Designing a minibinder against a STAS-like domain-containing protein

The target was a STAS-like domain-containing protein from Dyadobacter.

Target sequence: MNKLVIFDIIQSNTAAFQEEGERVFNLMADEVASGISFELSFEGIDMCSTLFLNASIGRLYRKFGQDKLSSLLNIGGISEQNKIIERAVARVIERALNPKPFQQIMDEVFETVQ

Starting binder: SLTPHQRAVIKIKGLLREKLRKIKEFIEENPDASEEEKIRFAIMPEYVFEDKVDAVFDEEFNN

Folding the sequences together gives this model.
Amino acid sequence: MNKLVIFDIIQSNTAAFQEEGERVFNLMADEVASGISFELSFEGIDMCSTLFLNASIGRLYRKFGQDKLSSLLNIGGISEQNKIIERAVARVIERALNPKPFQQIMDEVFETVQ
Amino acid sequence: SLTPHQRAVIKIKGLLREKLRKIKEFIEENPDASEEEKIRFAIMPEYVFEDKVDAVFDEEFNN
Repeated sequence: MNKLVIFDIIQSNTAAFQEEGERVFNLMADEVASGISFELSFEGIDMCSTLFLNASIGRLYRKFGQDKLSSLLNIGGISEQNKIIERAVARVIERALNPKPFQQIMDEVFETVQ
Repeated sequence: SLTPHQRAVIKIKGLLREKLRKIKEFIEENPDASEEEKIRFAIMPEYVFEDKVDAVFDEEFNN
């Protein structure tokens, strides 16, 4: 099983930026296209942003869907004590798979706040 | 006589303003902060915001 270690890809313990998420997405998409089972590892990651997660994991789920990814993608390396990252990953996946009611409301929120 | 959708929008706008106020306070208290430091600081307020948004969705749409 191939292992993609986020820390090694971005050279940081904080995954903060959209561009970093896009780089991780591209590597994962290559594994999925090859039909190869792989792990995405959060080993060494202390914090990650919603921008990073949406651009990487969220985008992957929107492109390929749960059925295909359930047999190929394993998410690991999250410390037991880092419930914040665990919850953030789960949230991003859920919103990628069920986007409509969330997206409609957030579009209205941002349309009028500015 | 607001709908659940309308109540959710109002509540989430308030939560967004609260998040932005917290980030603004950090910026005012740390005038030398780089753009990277501001982005790193914003991660935790974003998590708090997202948790509260989830609670609003549960409140208004899970009956």

All structures, and all judgments of whether a mutation strengthened, weakened or preserved binding, were computed rather than measured.

1. H5Q+I27L+R40K+E50M left predicted binding about level with the starting design, which remained the template, the best design so far and the basis of the next trial. In the binder's first helix, Gln5 lost the histidine's hydrogen bond to target Glu108, while position 27 had no lasting target contact either way. In the second helix, Lys40 still touched target Thr14 but gave up the hydrogen bond, and Met50 exchanged a salt bridge with target Arg95 for packing against Phe102. The new packing may have offset the polar losses.

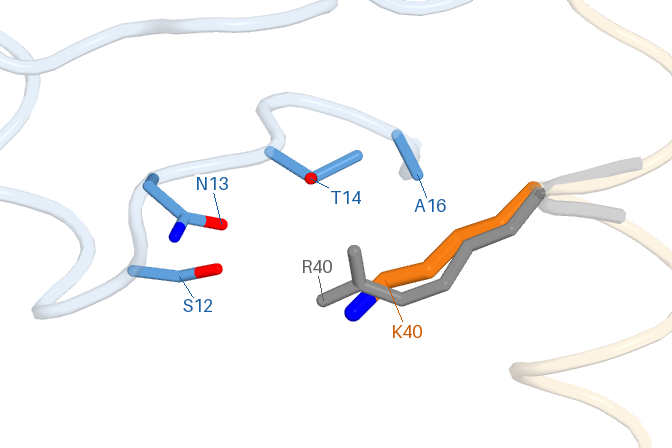
R40K beside target Ser12, Asn13, Thr14 and Ala16, with the old side chain in gray, the new one in orange and target residues in blue. Dashes in these pictures mark polar contacts in a single prediction; a bond that most other predictions lack is treated as absent in the text.

2. E46L was predicted to bind far more weakly than the template and was discarded. Binder Glu46, in the second helix, had only grazed target Thr50, yet with leucine there the binder could not be placed reliably on the target. A polar side chain may suit the neighborhood of the threonine hydroxyl, although so light a contact did not explain the size of the loss.

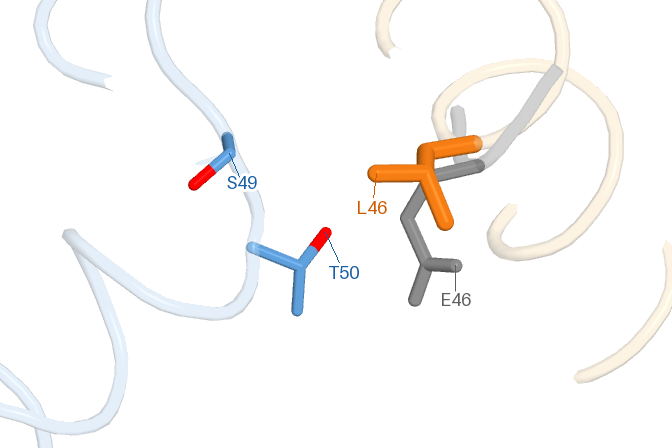
E46L with target Ser49 and Thr50.

3. I12A+L16F+E46K+F57N was far inferior by the score, and no dependable model of the complex emerged. In the template, binder Ile12 had rested against target Met106 and Val109, binder Leu16 against Phe110, and binder Phe57 against Phe102 and Ile105. Alanine and asparagine would cover this hydrophobic surface poorly, but the larger residue at 16 or the charge reversal at 46 could also have been responsible.

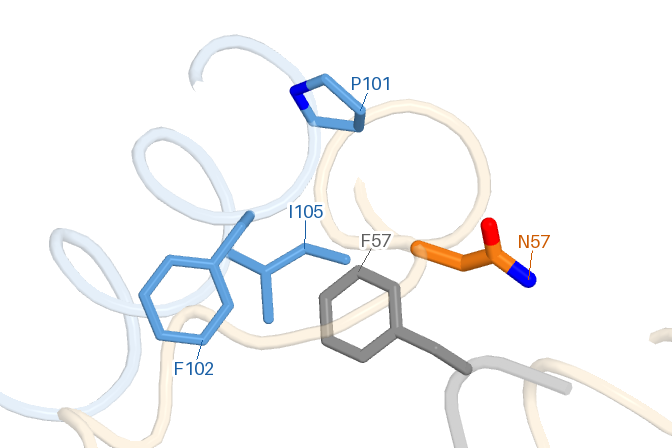
F57N, overlaid on the template's pose, with target Pro101, Phe102 and Ile105.

4. With E46P, predicted binding was much weaker. The binder's glancing contact with target Thr50 again gave way to an uncertain placement of the whole chain. Proline lacks the backbone NH that a helix uses for hydrogen bonding, but since leucine had also fared badly here, losing the glutamate may have mattered in itself.

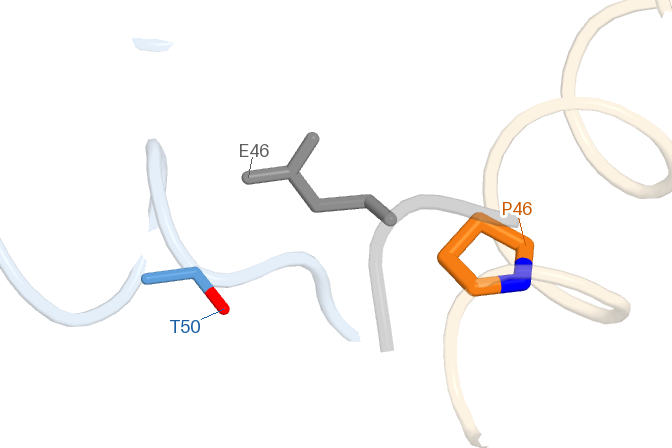
E46P next to target Thr50.

5. L16P+I43V+Y47P+F49Y was predicted to bind much more weakly, and its position on the target was unresolved. All the replaced residues had been at the interface: binder Leu16 on target Phe110, binder Ile43 on the Met47–Ser49 loop, binder Tyr47 on Ile84 and Ala88, and binder Phe49 on Met106. A proline in each helix plausibly distorted the scaffold, though no single mutation could be blamed.

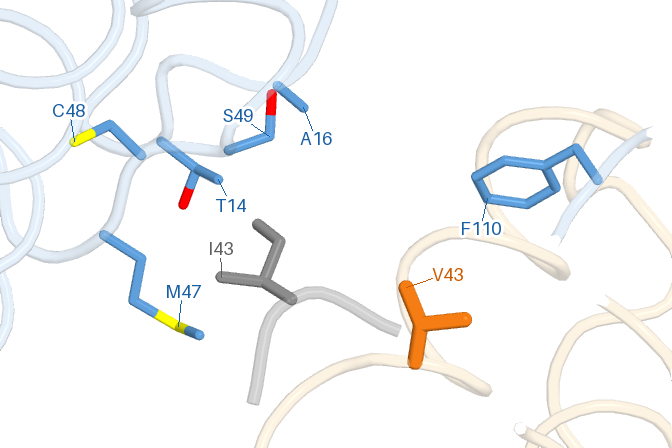
I43V, superimposed on the template's pose, with target Ala16, Met47, Cys48 and Ser49.

6. Y47L was predicted to bind more tightly and became the template. Binder Tyr47 had hydrogen-bonded to the backbone of target Cys48 and lain against Ile84 and Ala88, whereas leucine kept only the Ile84 contact. Nearby, binder Ile43 traded target Cys48 for Ala16. Binder Arg40 also lost its hydrogen bond to target Thr14, and binder His5 its packing on Glu108. These mostly lost contacts did not account for the gain; perhaps the smaller aliphatic side chain let the helix settle more comfortably.

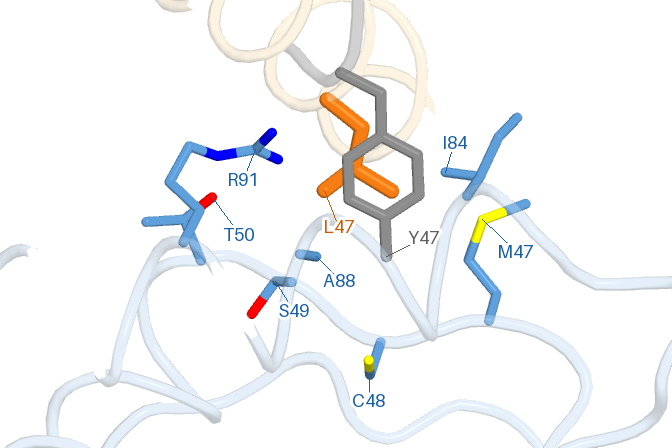
Y47L among target Cys48, Ile84, Ala88 and Arg91.

7. I43L+F49Y+E50A+F61M was far inferior to the new template by the score. Binder Leu43 kept the isoleucine's partners, but Tyr49 left target Met106, Ala50 could not pair with target Arg95, and Met61 only skimmed target Ile105. Scattered changes elsewhere included a restored hydrogen bond from binder Arg40 to target Thr14. The combined loss of polar and hydrophobic contacts probably outweighed such gains.

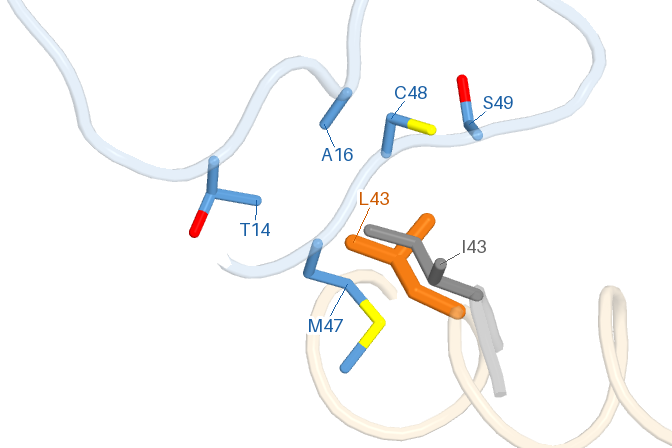
I43L facing target Ala16, Met47, Cys48 and Ser49.

8. Predicted binding was far weaker for A8G+R17H+R40W+E50G, which yielded no trustworthy bound arrangement. Of the binder residues replaced, only Glu50 had been firmly engaged, with target Arg91 and Arg95. Ala8 had brushed target Ile105, Arg40 had lain loosely by the target's Ser12–Phe17 loop, and Arg17 had no regular partner. Glycines may have destabilized the helices, and tryptophan may have crowded the loop.

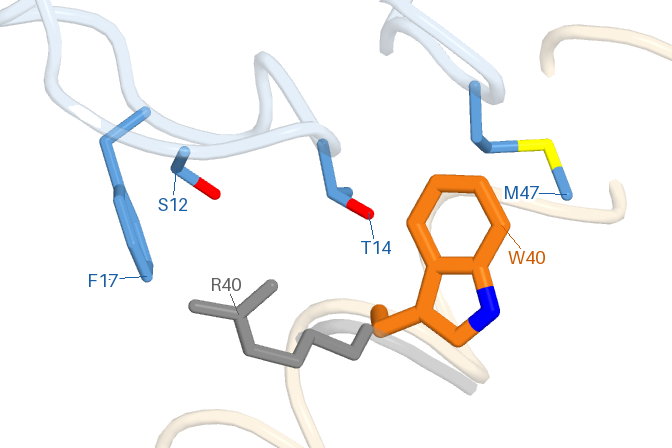
R40W, placed on the template's pose, with target Ser12, Thr14, Phe17 and Met47.

9. D54E was predicted to bind more weakly. Binder Asp54, in the second helix, had formed salt bridges with target Arg91 and Arg95. Glutamate retained the bridge to Arg95 but merely packed against Arg91. Because the charge was unchanged, the result pointed to geometry: an extra methylene apparently moved the carboxylate away from the spot where the arginines could share it.

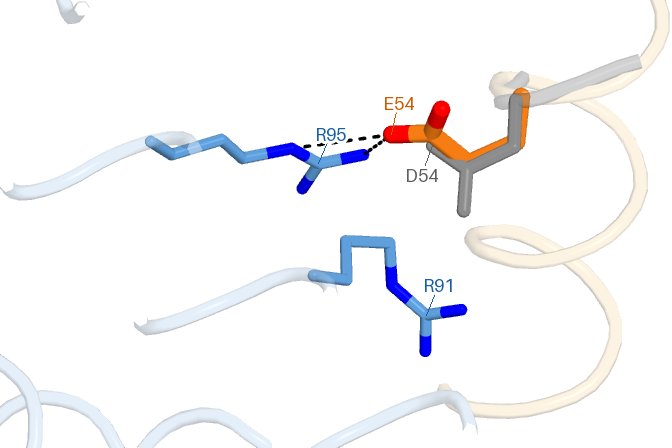
D54E with target Arg91 and Arg95.

10. R40G was far inferior by the score. Binder Arg40 had made only faint contact with target Ser12, Thr14 and Phe17, and glycine made none that persisted. That small difference hardly explained so large a drop. Glycine's flexible backbone may have loosened the second helix, which carried much of the interface.

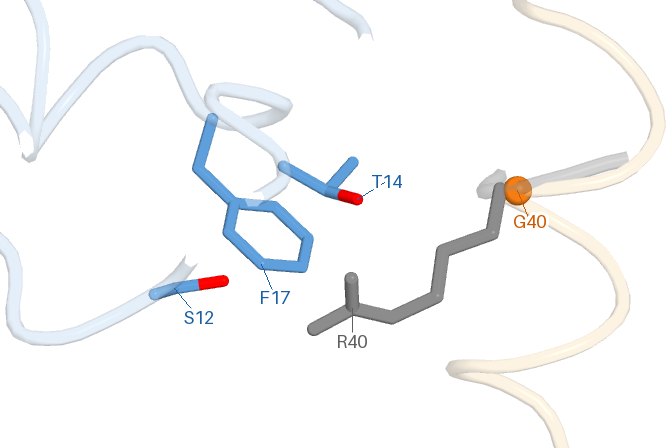
R40G near target Ser12, Thr14 and Phe17.

11. K13R+L16V+E50Y+D51W gave weaker predicted binding. Binder Arg13 hydrogen-bonded to the backbone of target Glu108 and Val109, where lysine had bonded to Thr112, and binder Val16 kept target Phe110 but lost Val113. In the second helix, Tyr50 leaned on target Thr50 and Phe102, and Trp51 on target Arg87. The salt bridges from these positions to the target's Arg87, Arg91 and Arg95 were gone, a likely cost that this trial did not isolate.

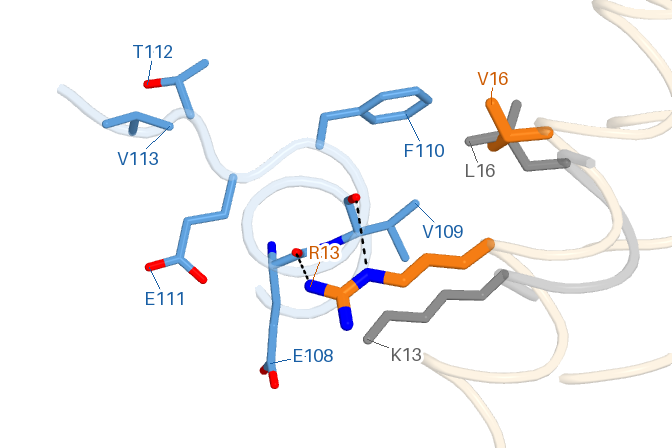
K13R and L16V along target Glu108 to Val113.

12. I39V made no appreciable difference to predicted binding, so the template stood. Valine, in the binder's second helix, met target Phe17 as isoleucine had, and binder His5 regained its packing against target Glu108. The phenyl ring seemed equally well served by either branched hydrophobic side chain.

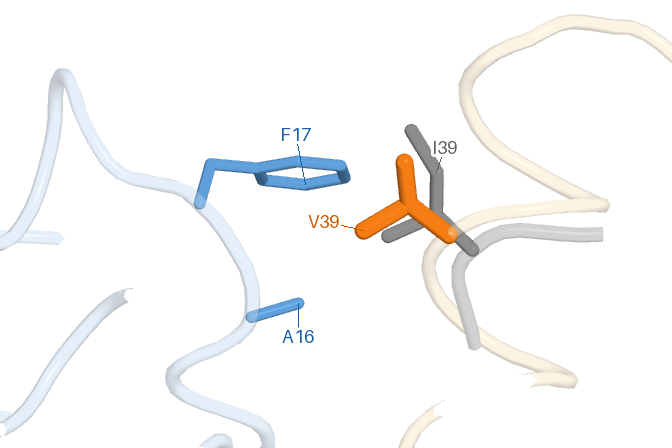
I39V with target Ala16 and Phe17.

13. R17F was about equal to the template by the score and was not adopted. Neither side chain at this first-helix position engaged the target consistently. Elsewhere, binder His5 picked up packing on target Glu108, while binder Leu16 lost target Val113. An aromatic ring apparently offered little where it had no surface to cover.

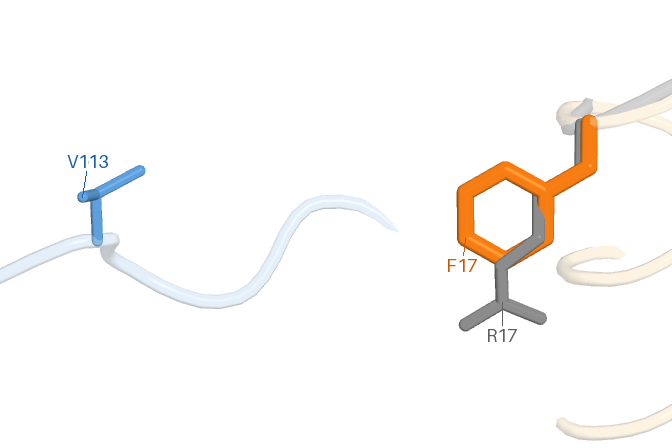
R17F with target Val113.

14. L16V+K19F+I27L+F61L was superior by the score, and the whole set was carried forward as the template. Binder Val16 held target Phe110 without reaching Val113, and binder Leu61 preserved the packing on target Ile105. Positions 19 and 27 had no stable target contact, so any effect of theirs was presumably indirect. Binder Glu46 gained a hydrogen bond to target Thr50, and binder His5 and Phe57 gained packing on target Glu108 and Pro101, respectively. Binder Lys13 lost its bond to target Thr112, and binder Phe49 left Met106. The helices may have reseated slightly, but no individual mutation could be credited.

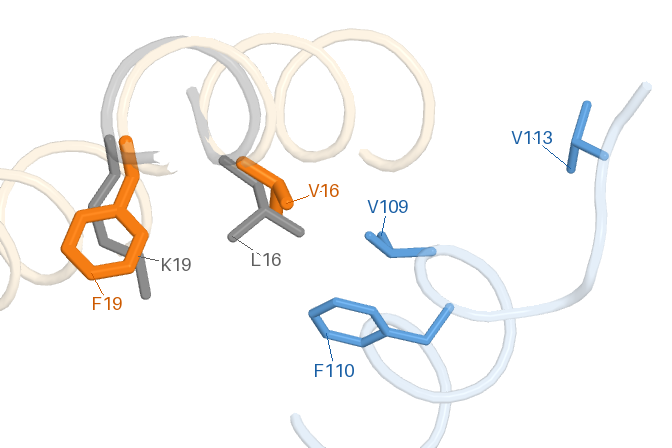
L16V and K19F with target Val109, Phe110 and Val113.

15. D54L was predicted to bind far more weakly than this template, and the complex could no longer be modelled with confidence. Leucine had no way to reproduce the salt bridges from binder Asp54 to target Arg91 and Arg95. Taken with D54E, this suggested that the site needed both a negative charge and a short side chain.

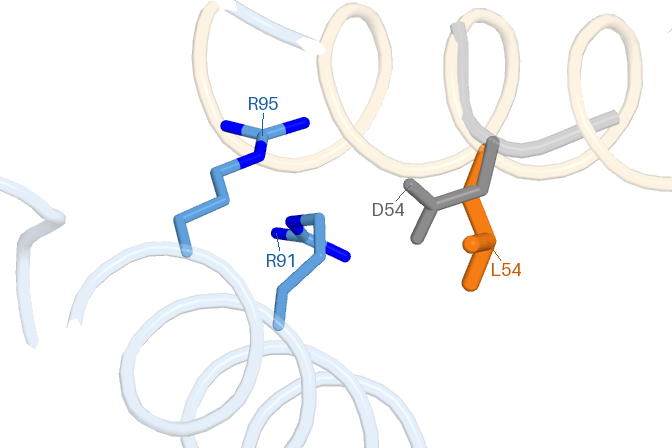
D54L beside target Arg91 and Arg95.

16. K13N was inferior by the score. Binder Lys13 had lain against target Val109; asparagine kept that contact, hydrogen-bonded to the same residue's backbone and also touched Val113. However, binder Val16 lost its hold on target Phe110. The added hydrogen bond may have been worth less than the hydrophobic packing given up a helical turn away.

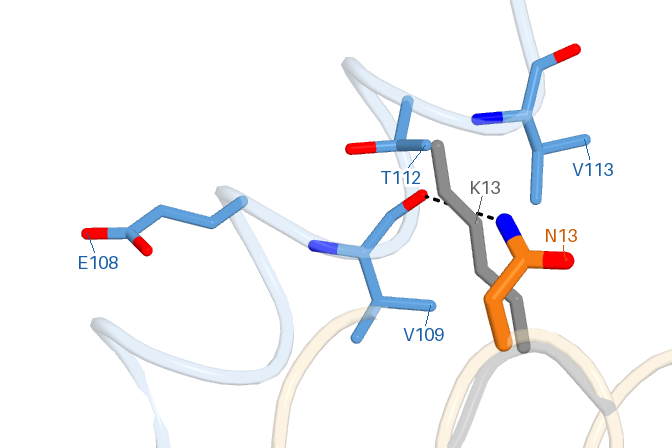
K13N with target Glu108, Val109, Thr112 and Val113.

17. With E50M, predicted binding was much weaker. Binder Met50 stayed against target Arg91 and reached Phe102, but the salt bridge to Arg95 disappeared, suggesting that this arginine needed a polar partner. The same mutation had belonged to a neutral combination in trial 1, where the accompanying mutations or the different template may have masked its cost.

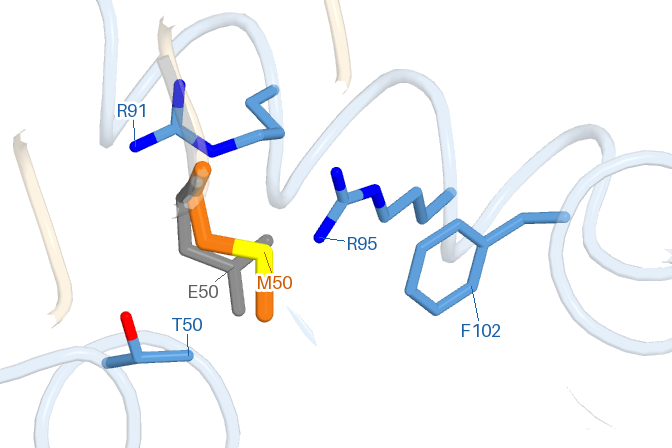
E50M among target Thr50, Arg91, Arg95 and Phe102.

18. K13R was predicted to bind about as tightly as the template and was not kept. Binder Arg13 retained the packing on target Val109 and added hydrogen bonds to the backbone of Glu108 and Val109, while binder Phe57 slipped off target Pro101. As with asparagine, extra backbone bonds brought no benefit, perhaps because they only replaced bonds to water.

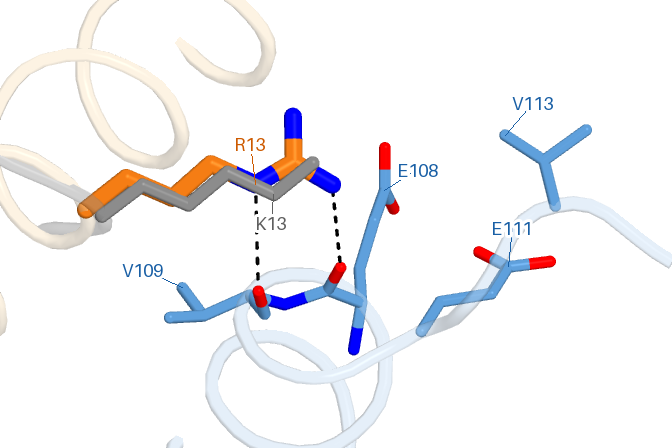
K13R with target Glu108, Val109, Glu111 and Val113.

19. E50Q gave stronger predicted binding and became the template. Binder Gln50 still lay against target Arg91, and a hydrogen bond to Arg95 replaced the salt bridge. Set beside methionine, which was also uncharged but made no such bond, glutamine suggested that the polar link mattered more than the charge. Removing that charge may also have eased repulsion from the binder's own Glu46, Asp51 and Asp54.

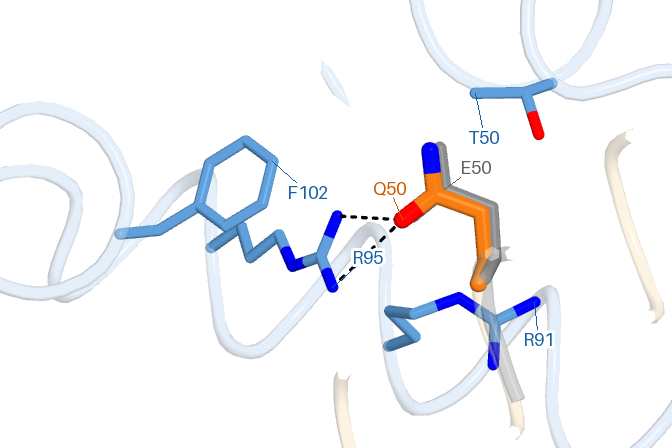
E50Q among target Thr50, Arg91, Arg95 and Phe102.

The best design overall came from trial 19 and carried L16V+K19F+I27L+Y47L+E50Q+F61L. It was predicted to bind far more tightly than the starting design, with a confidently modelled interface.

Final binder: SLTPHQRAVIKIKGLVREFLRKIKEFLEENPDASEEEKIRFAIMPELVFQDKVDAVFDEELNN

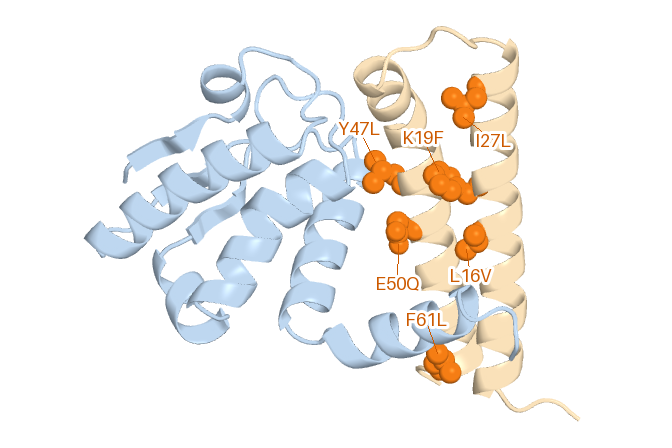
The final complex, with the target in pale blue, the binder in pale orange and side chains that differ from the start as orange spheres.

The predictions favored polar partners for the target's arginine-rich helix. Binder Asp51 paired with target Arg87 and Arg91, and binder Asp54 with Arg91 and Arg95, where neither a longer acid nor leucine served as well. At binder position 50, glutamine was preferred to glutamate, and glutamate to methionine. Binder Glu46, beside target Thr50, was best left alone.

Around these polar contacts, the favored designs covered hydrophobic surfaces. Binder Val9, Ile12, Val16, Phe57 and Leu61 lined the target's Pro101–Phe110 stretch, supported by binder His5 at target Glu108 and a long lysine or arginine at position 13. Binder Ile39 (or valine), Ile43 and Met44 covered target Ala16, Phe17, Met47 and Ile84, and leucine was preferred to tyrosine at binder position 47. The predictions went against designs that put proline or glycine into the helices or made the acidic positions hydrophobic, apart from the neutral combination in trial 1, and they did not reward an added hydrogen bond for its own sake.